The target was a plasmid maintenance system killer protein from Actinomycetes, possibly a single domain of it. The site in question was a mostly helical surface next to its N-terminus, mixing hydrophobic and charged side chains. The binder was a 125-residue nanobody, numbered sequentially along its chain.

Target sequence: MIQSFGARETEELFVRGYARRWHPQLCVAATRKLSILDAASSMQDLAAIQSLRLEKLAGKREGTWSIRVNKQWRIVFQWGIDGPEGVELSDYHA

Starting nanobody: QVQLVETGGGLVQTGGSLRLSCKASGRTIDNYIMGWFRQAPGKERDFVAKIMLSGISTTYADSVKGRFTISRDNASNMVYLLMNNLKPEDTAVYYCAAQEGRSPLRRNGSGIDYWGQGTQVTVSS

Modelled complex:
């Protein structure tokens, strides 16, 4: 279960299913992926879903991971003791 | 203020089904994250399921995944928990919970604004 968010707008998106910052189609797609992340009990649960393209990010914060939303957008997070932390919808090209 | 009243509990045999209902009053649930928790005798209150404002995002405890379904009807101010394939381990008092939709509902129940009084579910062998 998601424990914290890296940005207020990502938290708003997950709670409400939309946020003014992002296009409605992105909000729908990202909310579905956030729901999968929230439901996960382990990194193994995420890894078993190949369409998420779970990967470890290089060179930034130790233990930072991502799951894919689309060509441009991903959800980044750390896996804490009780689940995903610092969860944020992020642009690949940011 | 929001008052939450649970109904639909009772005695059921192993493998049976029940549907719990939660009627909210005082305010509409449109802006509330809704959830179900349960408490077995001698244990702490434990998370069961939650549903976000839109009804799209749902999360379940591992012990109930695939058997329980949470839903909401904002027009009737109702939240439901459909419980299938019940087991003796599901025996507990079930509580409806509401939290303002500003932060995600936590597994430990911190940040819950309103609790129902609970309804007893008993699953016999």
């Amino acid at each position: 279960m998601i424990q914290s968010f890296g940005a207020r707008e990502t938290e708003e998106l997950f709670v409400r299913g939309y946020a003014r910052r992002w296009h409605p189609q992105l909000c729908v797609a990202a909310t579905r992926k956030l729901s999968i992340l929230d439901a996960a009990s382990s990194m193994q649960d995420l890894a078993a879903i190949q369409s998420l393209r779970l990967e470890k990010l290089a060179g930034k914060r130790e233990g930072t991971w991502s799951i894919r939303v689309n060509k441009q957008w991903r959800i980044v997070f750390q896996w804490g003791i009780d689940g995903p932390e610092g969860v944020e919808l992020s642009d690949y090209h940011a | 203020q929001v008052q939450l009243v649970e109904t639909g509990g009772g005695l059921v045999q192993t493998g049976g089904s029940l549907r719990l209902s939660c009627k909210a009053s005082g305010r509409t649930i449109d802006n509330y994250i809704m959830g179900w928790f349960r408490q077995a005798p001698g244990k702490e209150r434990d998370f069961v399921a939650k549903i976000m404002l839109s009804g799209i995002s749902t999360t379940y405890a591992d012990s109930v995944k695939g058997r329980f379904t949470i839903s909401r009807d904002n027009a009737s101010n109702m939240v439901y928990l459909l419980m299938n394939n019940l087991k003796p381990e599901d025996t507990a008092v079930y509580y409806c919970a509401a939290q303002e939709g500003r932060s995600p509902l936590r597994r430990n129940g911190s940040g819950i604004d309103y609790w129902g009084q609970g309804t007893q579910v008993t699953v016999s062998s």

All the structures and outcomes were computer forecasts, and none was measured at the bench. Each mutant was built from the incumbent, the leading design at that moment, and compared with it. The first incumbent was the starting nanobody, which could not be placed on the target with confidence.

## Mutant 1: L53Y

L53Y, in CDR2, was predicted to diminish binding. Trading leucine for a larger aromatic ring left the nanobody's placement just as unresolved, so there were no dependable contacts to explain the decline.

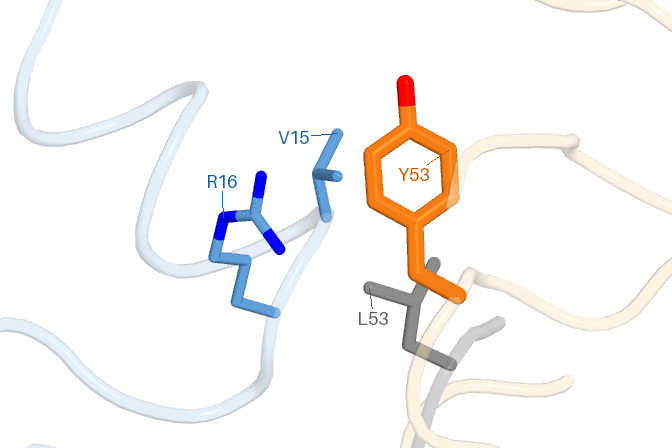
L53Y near target V15 and R16, with the old side chain gray, the new one orange and the target's residues blue. Dashes in these pictures mark polar contacts in a single prediction; the text counts only contacts that most of the models share.

## Mutant 2: L53V/S54W/S103R

L53V/S54W/S103R came out behind in the prediction. It shortened one CDR2 side chain, greatly enlarged its neighbor and added a positive charge to CDR3. Again no clear pose emerged, and the three effects could not be separated.

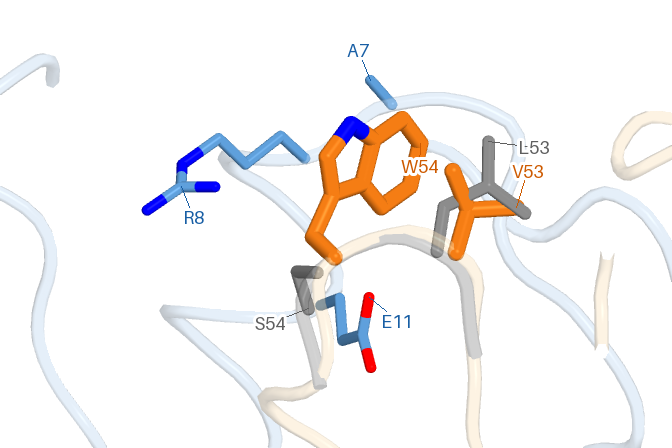
S54W and L53V with target A7, R8 and E11, the old binder laid onto the new pose.

## Mutant 3: G101L

G101L, in CDR3, was predicted to diminish binding. Leucine added hydrophobic bulk and restricted a flexible backbone, but with neither version reliably docked, the cause stayed open.

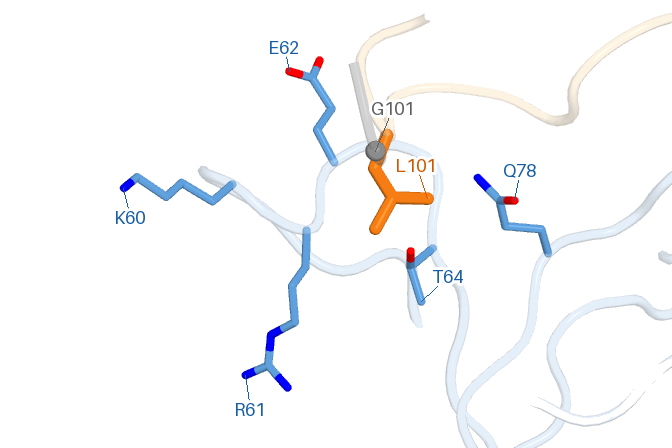
G101L with target K60, R61, E62, T64 and Q78, the old binder laid onto the new pose.

## Mutant 4: I33A

I33A, in CDR1, was predicted to boost binding greatly, and it became the incumbent. The nanobody now had a defined pose, with CDR2 and CDR3 against a patch around target F14 and V15.

Yet the new alanine made no consistent contact with the target, so its benefit was presumably indirect. Removing the branched isoleucine may have given the neighboring loops room to settle into a shape that fitted.

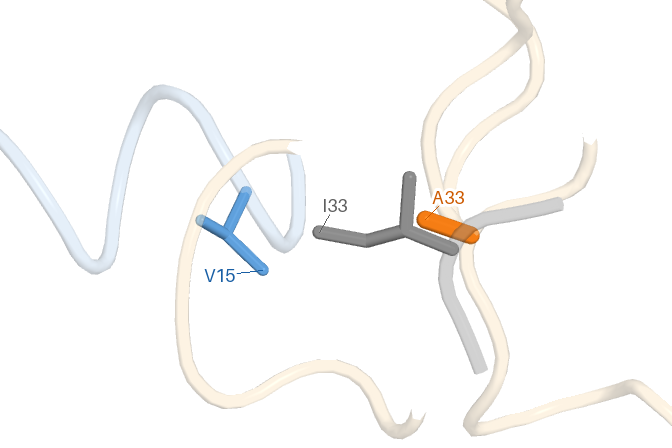
I33A, shown with target V15.

## Mutant 5: G101R/L105I/R107P

G101R/L105I/R107P fell far behind in the prediction. In the incumbent's CDR3, G101 had brushed target V15 and R16, L105 had grazed target M1, and R107 had rested against that same methionine. The mutant could no longer be placed reliably. Proline may have distorted the loop, or the new arginine may have crowded it, but the mutations arrived together.

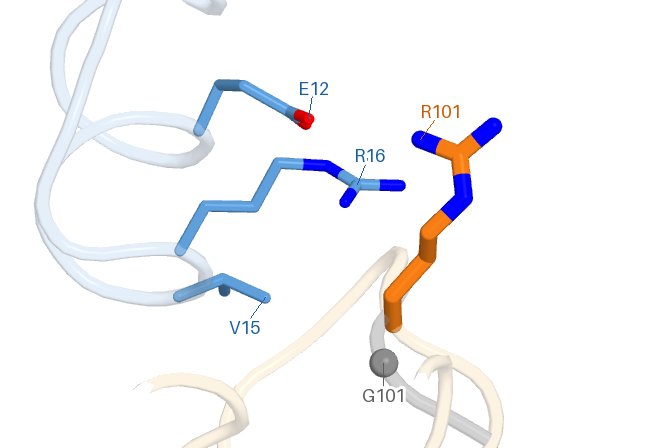
G101R, shown with target E12, V15 and R16.

## Mutant 6: G101A

G101A was predicted to diminish binding sharply. Alanine kept the light touch on target V15 but lost the one on R16, and nearby binder P104 lost its packing against target E11. That was a heavy price for one methyl group, suggesting that the loop needed either the space glycine left or a backbone shape that glycine allowed.

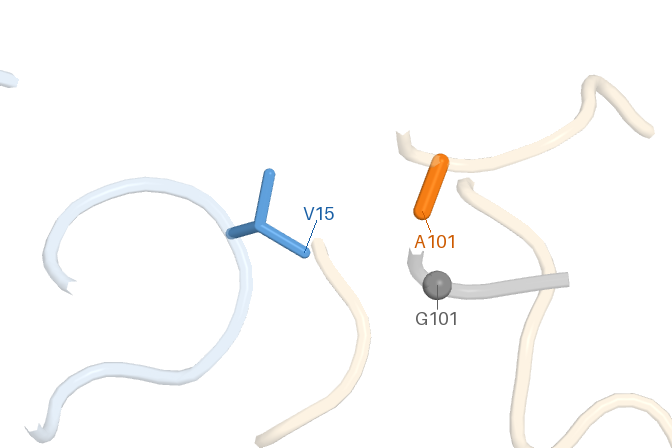
G101A beside target V15.

## Mutant 7: G101F

G101F came out far behind in the prediction. Where glycine had skimmed target V15 and R16, phenylalanine left the whole pose uncertain. A ring might in principle pack against valine, but this position seemed unable to accommodate one.

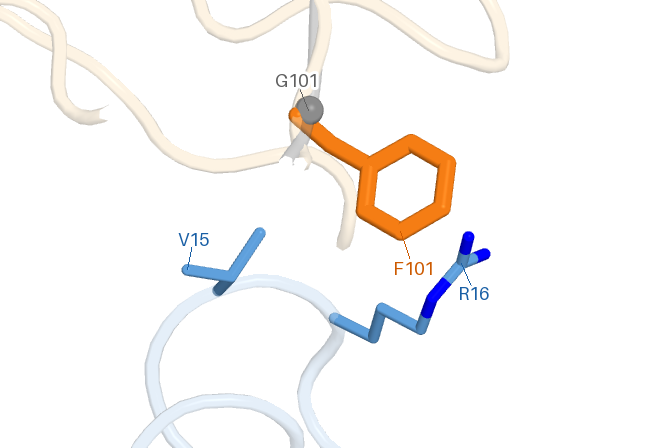
G101F with target V15 and R16, the variant laid onto the earlier design's pose.

## Mutant 8: K50I

K50I, in CDR2, brought a steep predicted drop in binding. The lysine had done two jobs, lying against target M1 and forming a salt bridge with target D38. Isoleucine offered hydrophobic surface but neither the reach nor the charge, and the pose became unreliable. Leaving the aspartate without that partner was a plausible cause.

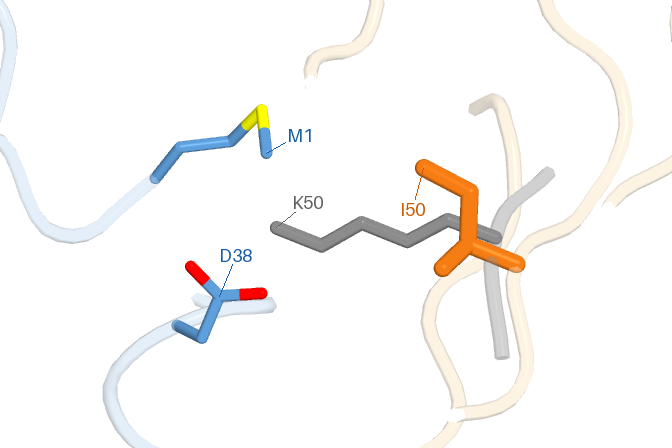
K50I, shown with target M1 and D38.

## Mutant 9: S57H

S57H, also in CDR2, was predicted to diminish binding severely. The small serine had nestled against target F14, whereas the histidine mutant found no convincing placement. The imidazole ring was probably too large for a spot where the two proteins approached so closely.

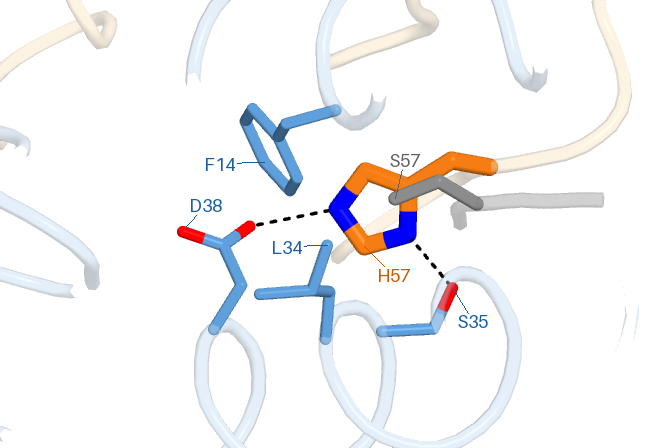
S57H, shown with target F14, L34, S35 and D38.

## Mutant 10: P104Y/L105W/R107L

P104Y/L105W/R107L landed far behind in the prediction. Binder P104 had sat against target F5, E11, F14 and V15, while binder L105 and R107 had met target M1, the leucine only faintly. After the swaps, no dependable pose remained. Two large aromatics may have overfilled a surface suited to a compact proline, though none of the mutations was tested alone.

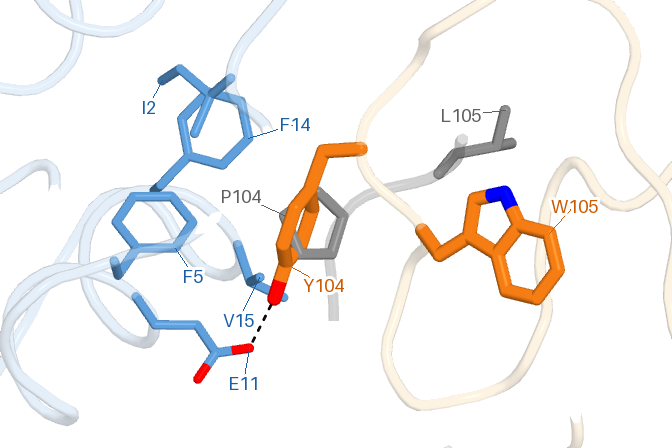
P104Y and L105W with target I2, F5, E11, F14 and V15.

## Mutant 11: L53M/I56M/S57T

L53M/I56M/S57T was predicted to diminish binding greatly. Binder L53 had made a backbone-to-backbone hydrogen bond with target V15 and leaned on V15 and R16. Binder I56 had lain against target T31 and R32, and binder S57 against target F14. Although the swaps were chemically mild, the pose became doubtful. Flexible methionines or a branched threonine may have spoiled a close fit.

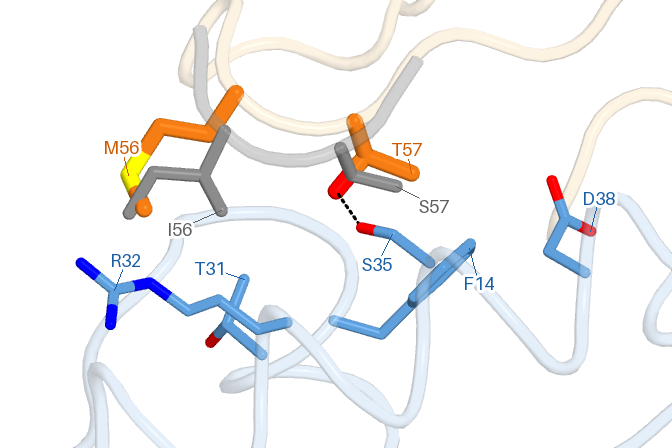
S57T and I56M with target F14, T31, R32, S35 and D38.

## Mutant 12: S57A/N108S/S110A

S57A/N108S/S110A came out ahead in the prediction, and all three mutations were carried forward. Binder A57 packed against target F14 as serine had, while CDR3 positions 108 and 110 had no regular target contact before or after.

A small nonpolar side chain could suit a phenyl ring better than a hydroxyl did, in keeping with the poor showing of larger residues there. However, the contacts revealed nothing new, and the CDR3 mutations could equally have helped by reshaping their loop.

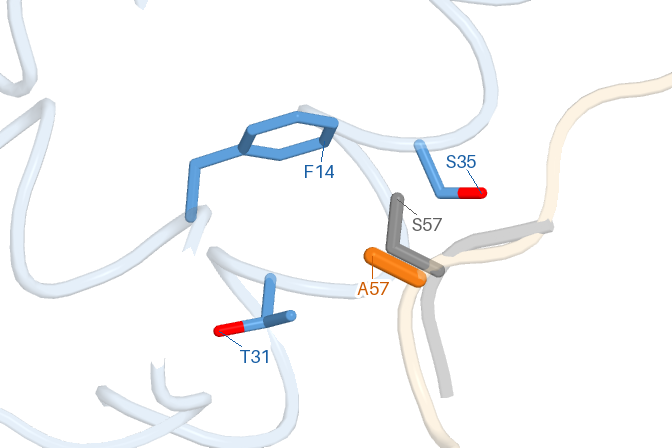
S57A, shown with target F14, T31 and S35.

## Mutant 13: L53I/T59R/G101D

For L53I/T59R/G101D, the prediction was greatly diminished binding. Binder T59 had hydrogen-bonded to target D38 and fitted against target M1 and A39, while binder L53 and G101 had both met target V15 and R16. Arginine near an aspartate, and aspartate near an arginine, looked complementary, yet no trustworthy pose resulted. Fit may have mattered more than charge, and replacing the glycine could have been enough by itself.

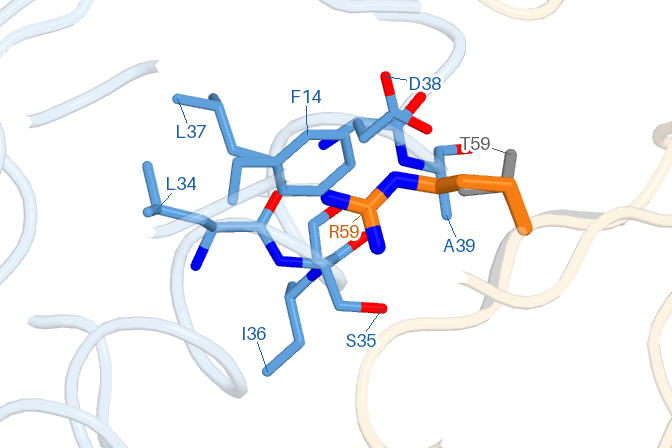
T59R with target F14, L34, S35, I36, L37, D38 and A39, the variant laid onto the earlier design's pose.

## Mutant 14: G101Q

G101Q trailed far behind in the prediction. Glycine's glancing contacts with target V15 and R16 gave way to a hydrogen bond from glutamine to R16. The new bond did not explain the result; presumably it could not repay the cost of fitting a side chain into this part of the loop.

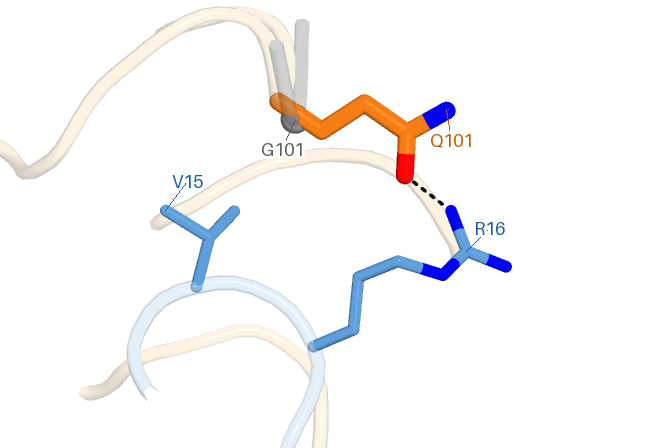
G101Q beside target V15 and R16.

## Mutant 15: N31D

N31D, in CDR1, left predicted binding essentially unchanged and was not kept. The asparagine had only grazed target R16, whereas aspartate formed a salt bridge with it. At the rim of an interface, such a pair may gain little more than it pays to shed water.

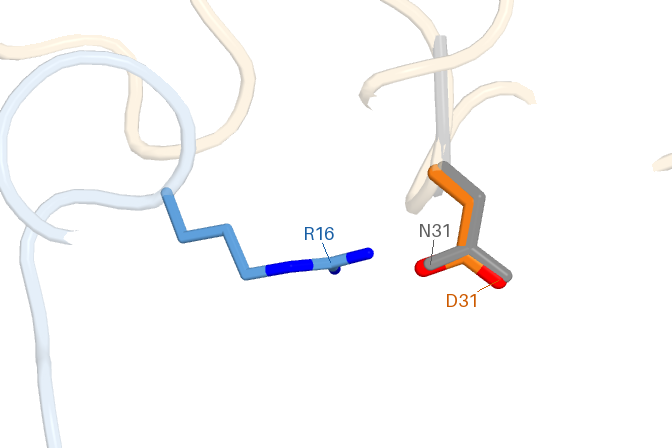
N31D beside target R16.

## Mutant 16: G101R

G101R on its own was predicted to diminish binding drastically. The light contacts with target V15 and R16 were gone, along with any secure pose. Repulsion from R16 may have contributed, but neutral replacements had also fared badly, so losing glycine was the simpler explanation. This mutation might also have sufficed to sink mutant 5.

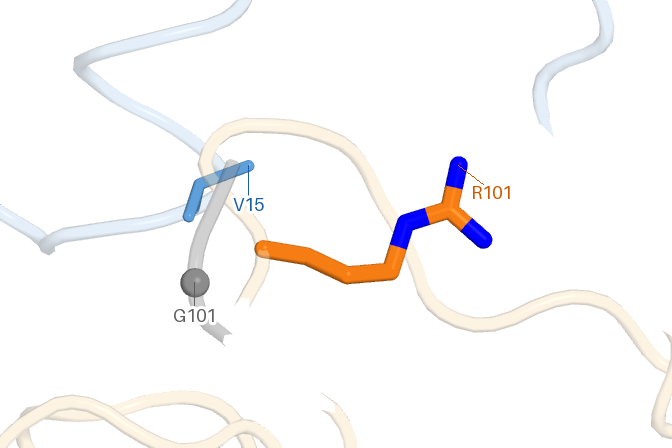
G101R with target V15, the variant laid onto the earlier design's pose.

## Mutant 17: T58Y

T58Y, in CDR2, was predicted to boost binding and became the incumbent. Both threonine and tyrosine hydrogen-bonded to target S35 through the backbone, so the contacts did not account for the gain. The ring may have steadied the nanobody's own strand, which carried the interface residues A57 and T59.

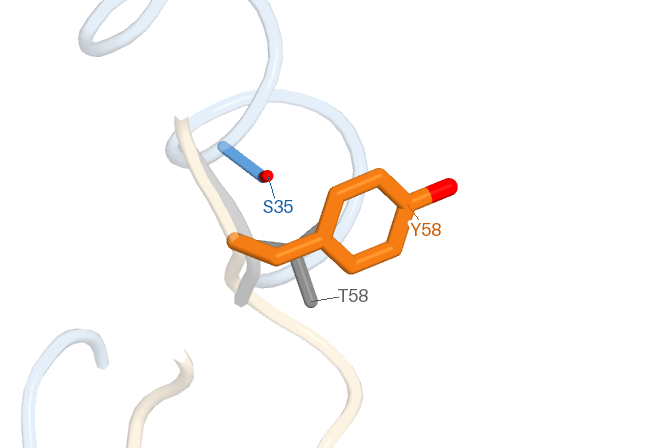
T58Y beside target S35.

## Mutant 18: M52L/Y58Q/G101A

M52L/Y58Q/G101A came out far behind in the prediction, and the nanobody docked differently. Binder M52 had covered target F14 and V15, but leucine met target F5 and E11 instead. Binder position 58 lost its hydrogen bond to target S35, and position 101 moved from target V15 and R16 to a faint touch on S4 and F5. Since G101A had already been costly alone, the other two mutations could not be judged separately.

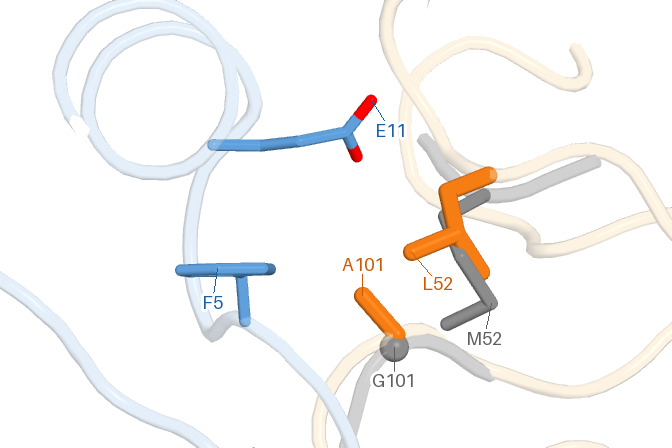
M52L and G101A with target F5 and E11, the old binder laid onto the new pose.

## The resulting design

The best design overall was mutant 17, carrying I33A/S57A/T58Y/N108S/S110A. It came out far ahead of the start in the prediction, with a confidently modelled interface.

Its sequence: QVQLVETGGGLVQTGGSLRLSCKASGRTIDNYAMGWFRQAPGKERDFVAKIMLSGIAYTYADSVKGRFTISRDNASNMVYLLMNNLKPEDTAVYYCAAQEGRSPLRRSGAGIDYWGQGTQVTVSS

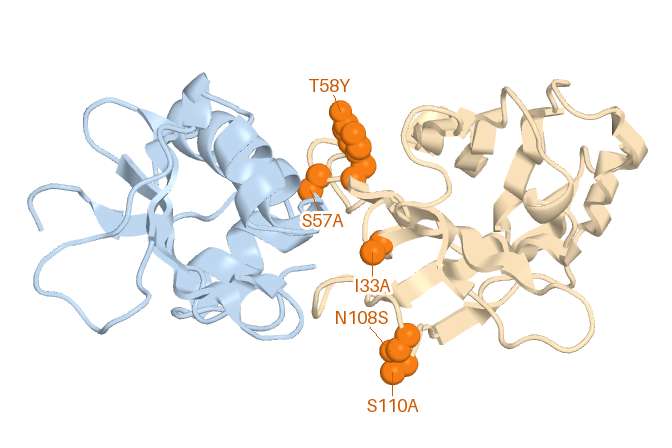
The whole final complex, with the target pale blue, the binder pale orange and the side chains that differ from the start as orange spheres.

## What this target wanted

The predictions favored close, mostly nonpolar packing around target F14 and V15, supplied by binder M52, L53, a small A57 and a compact P104. Binder L53 added a backbone hydrogen bond, and the aliphatic I56 extended the packing to target V28, T31 and R32.

Target D38 was best served by a positive K50 and a small hydrogen-bonding T59. Both also helped cover target M1, together with binder F47 and R107. Around this core, binder Y58 hydrogen-bonded to target S35, binder D62 to target S41, and binder K65 and R106 to the backbones of target A39 and I2, respectively.

Residues with little or no contact mattered too: the predictions favored alanine over isoleucine at binder position 33, tyrosine over threonine at 58, and glycine at 101 over every replacement tried. They argued against bulk at 57, against removing the lysine at 50 and, less conclusively, against large aromatics at 104 and 105. An extra salt bridge or hydrogen bond to target R16 brought no predicted gain, so preserving the fit of the loops appeared to count for more than adding contacts.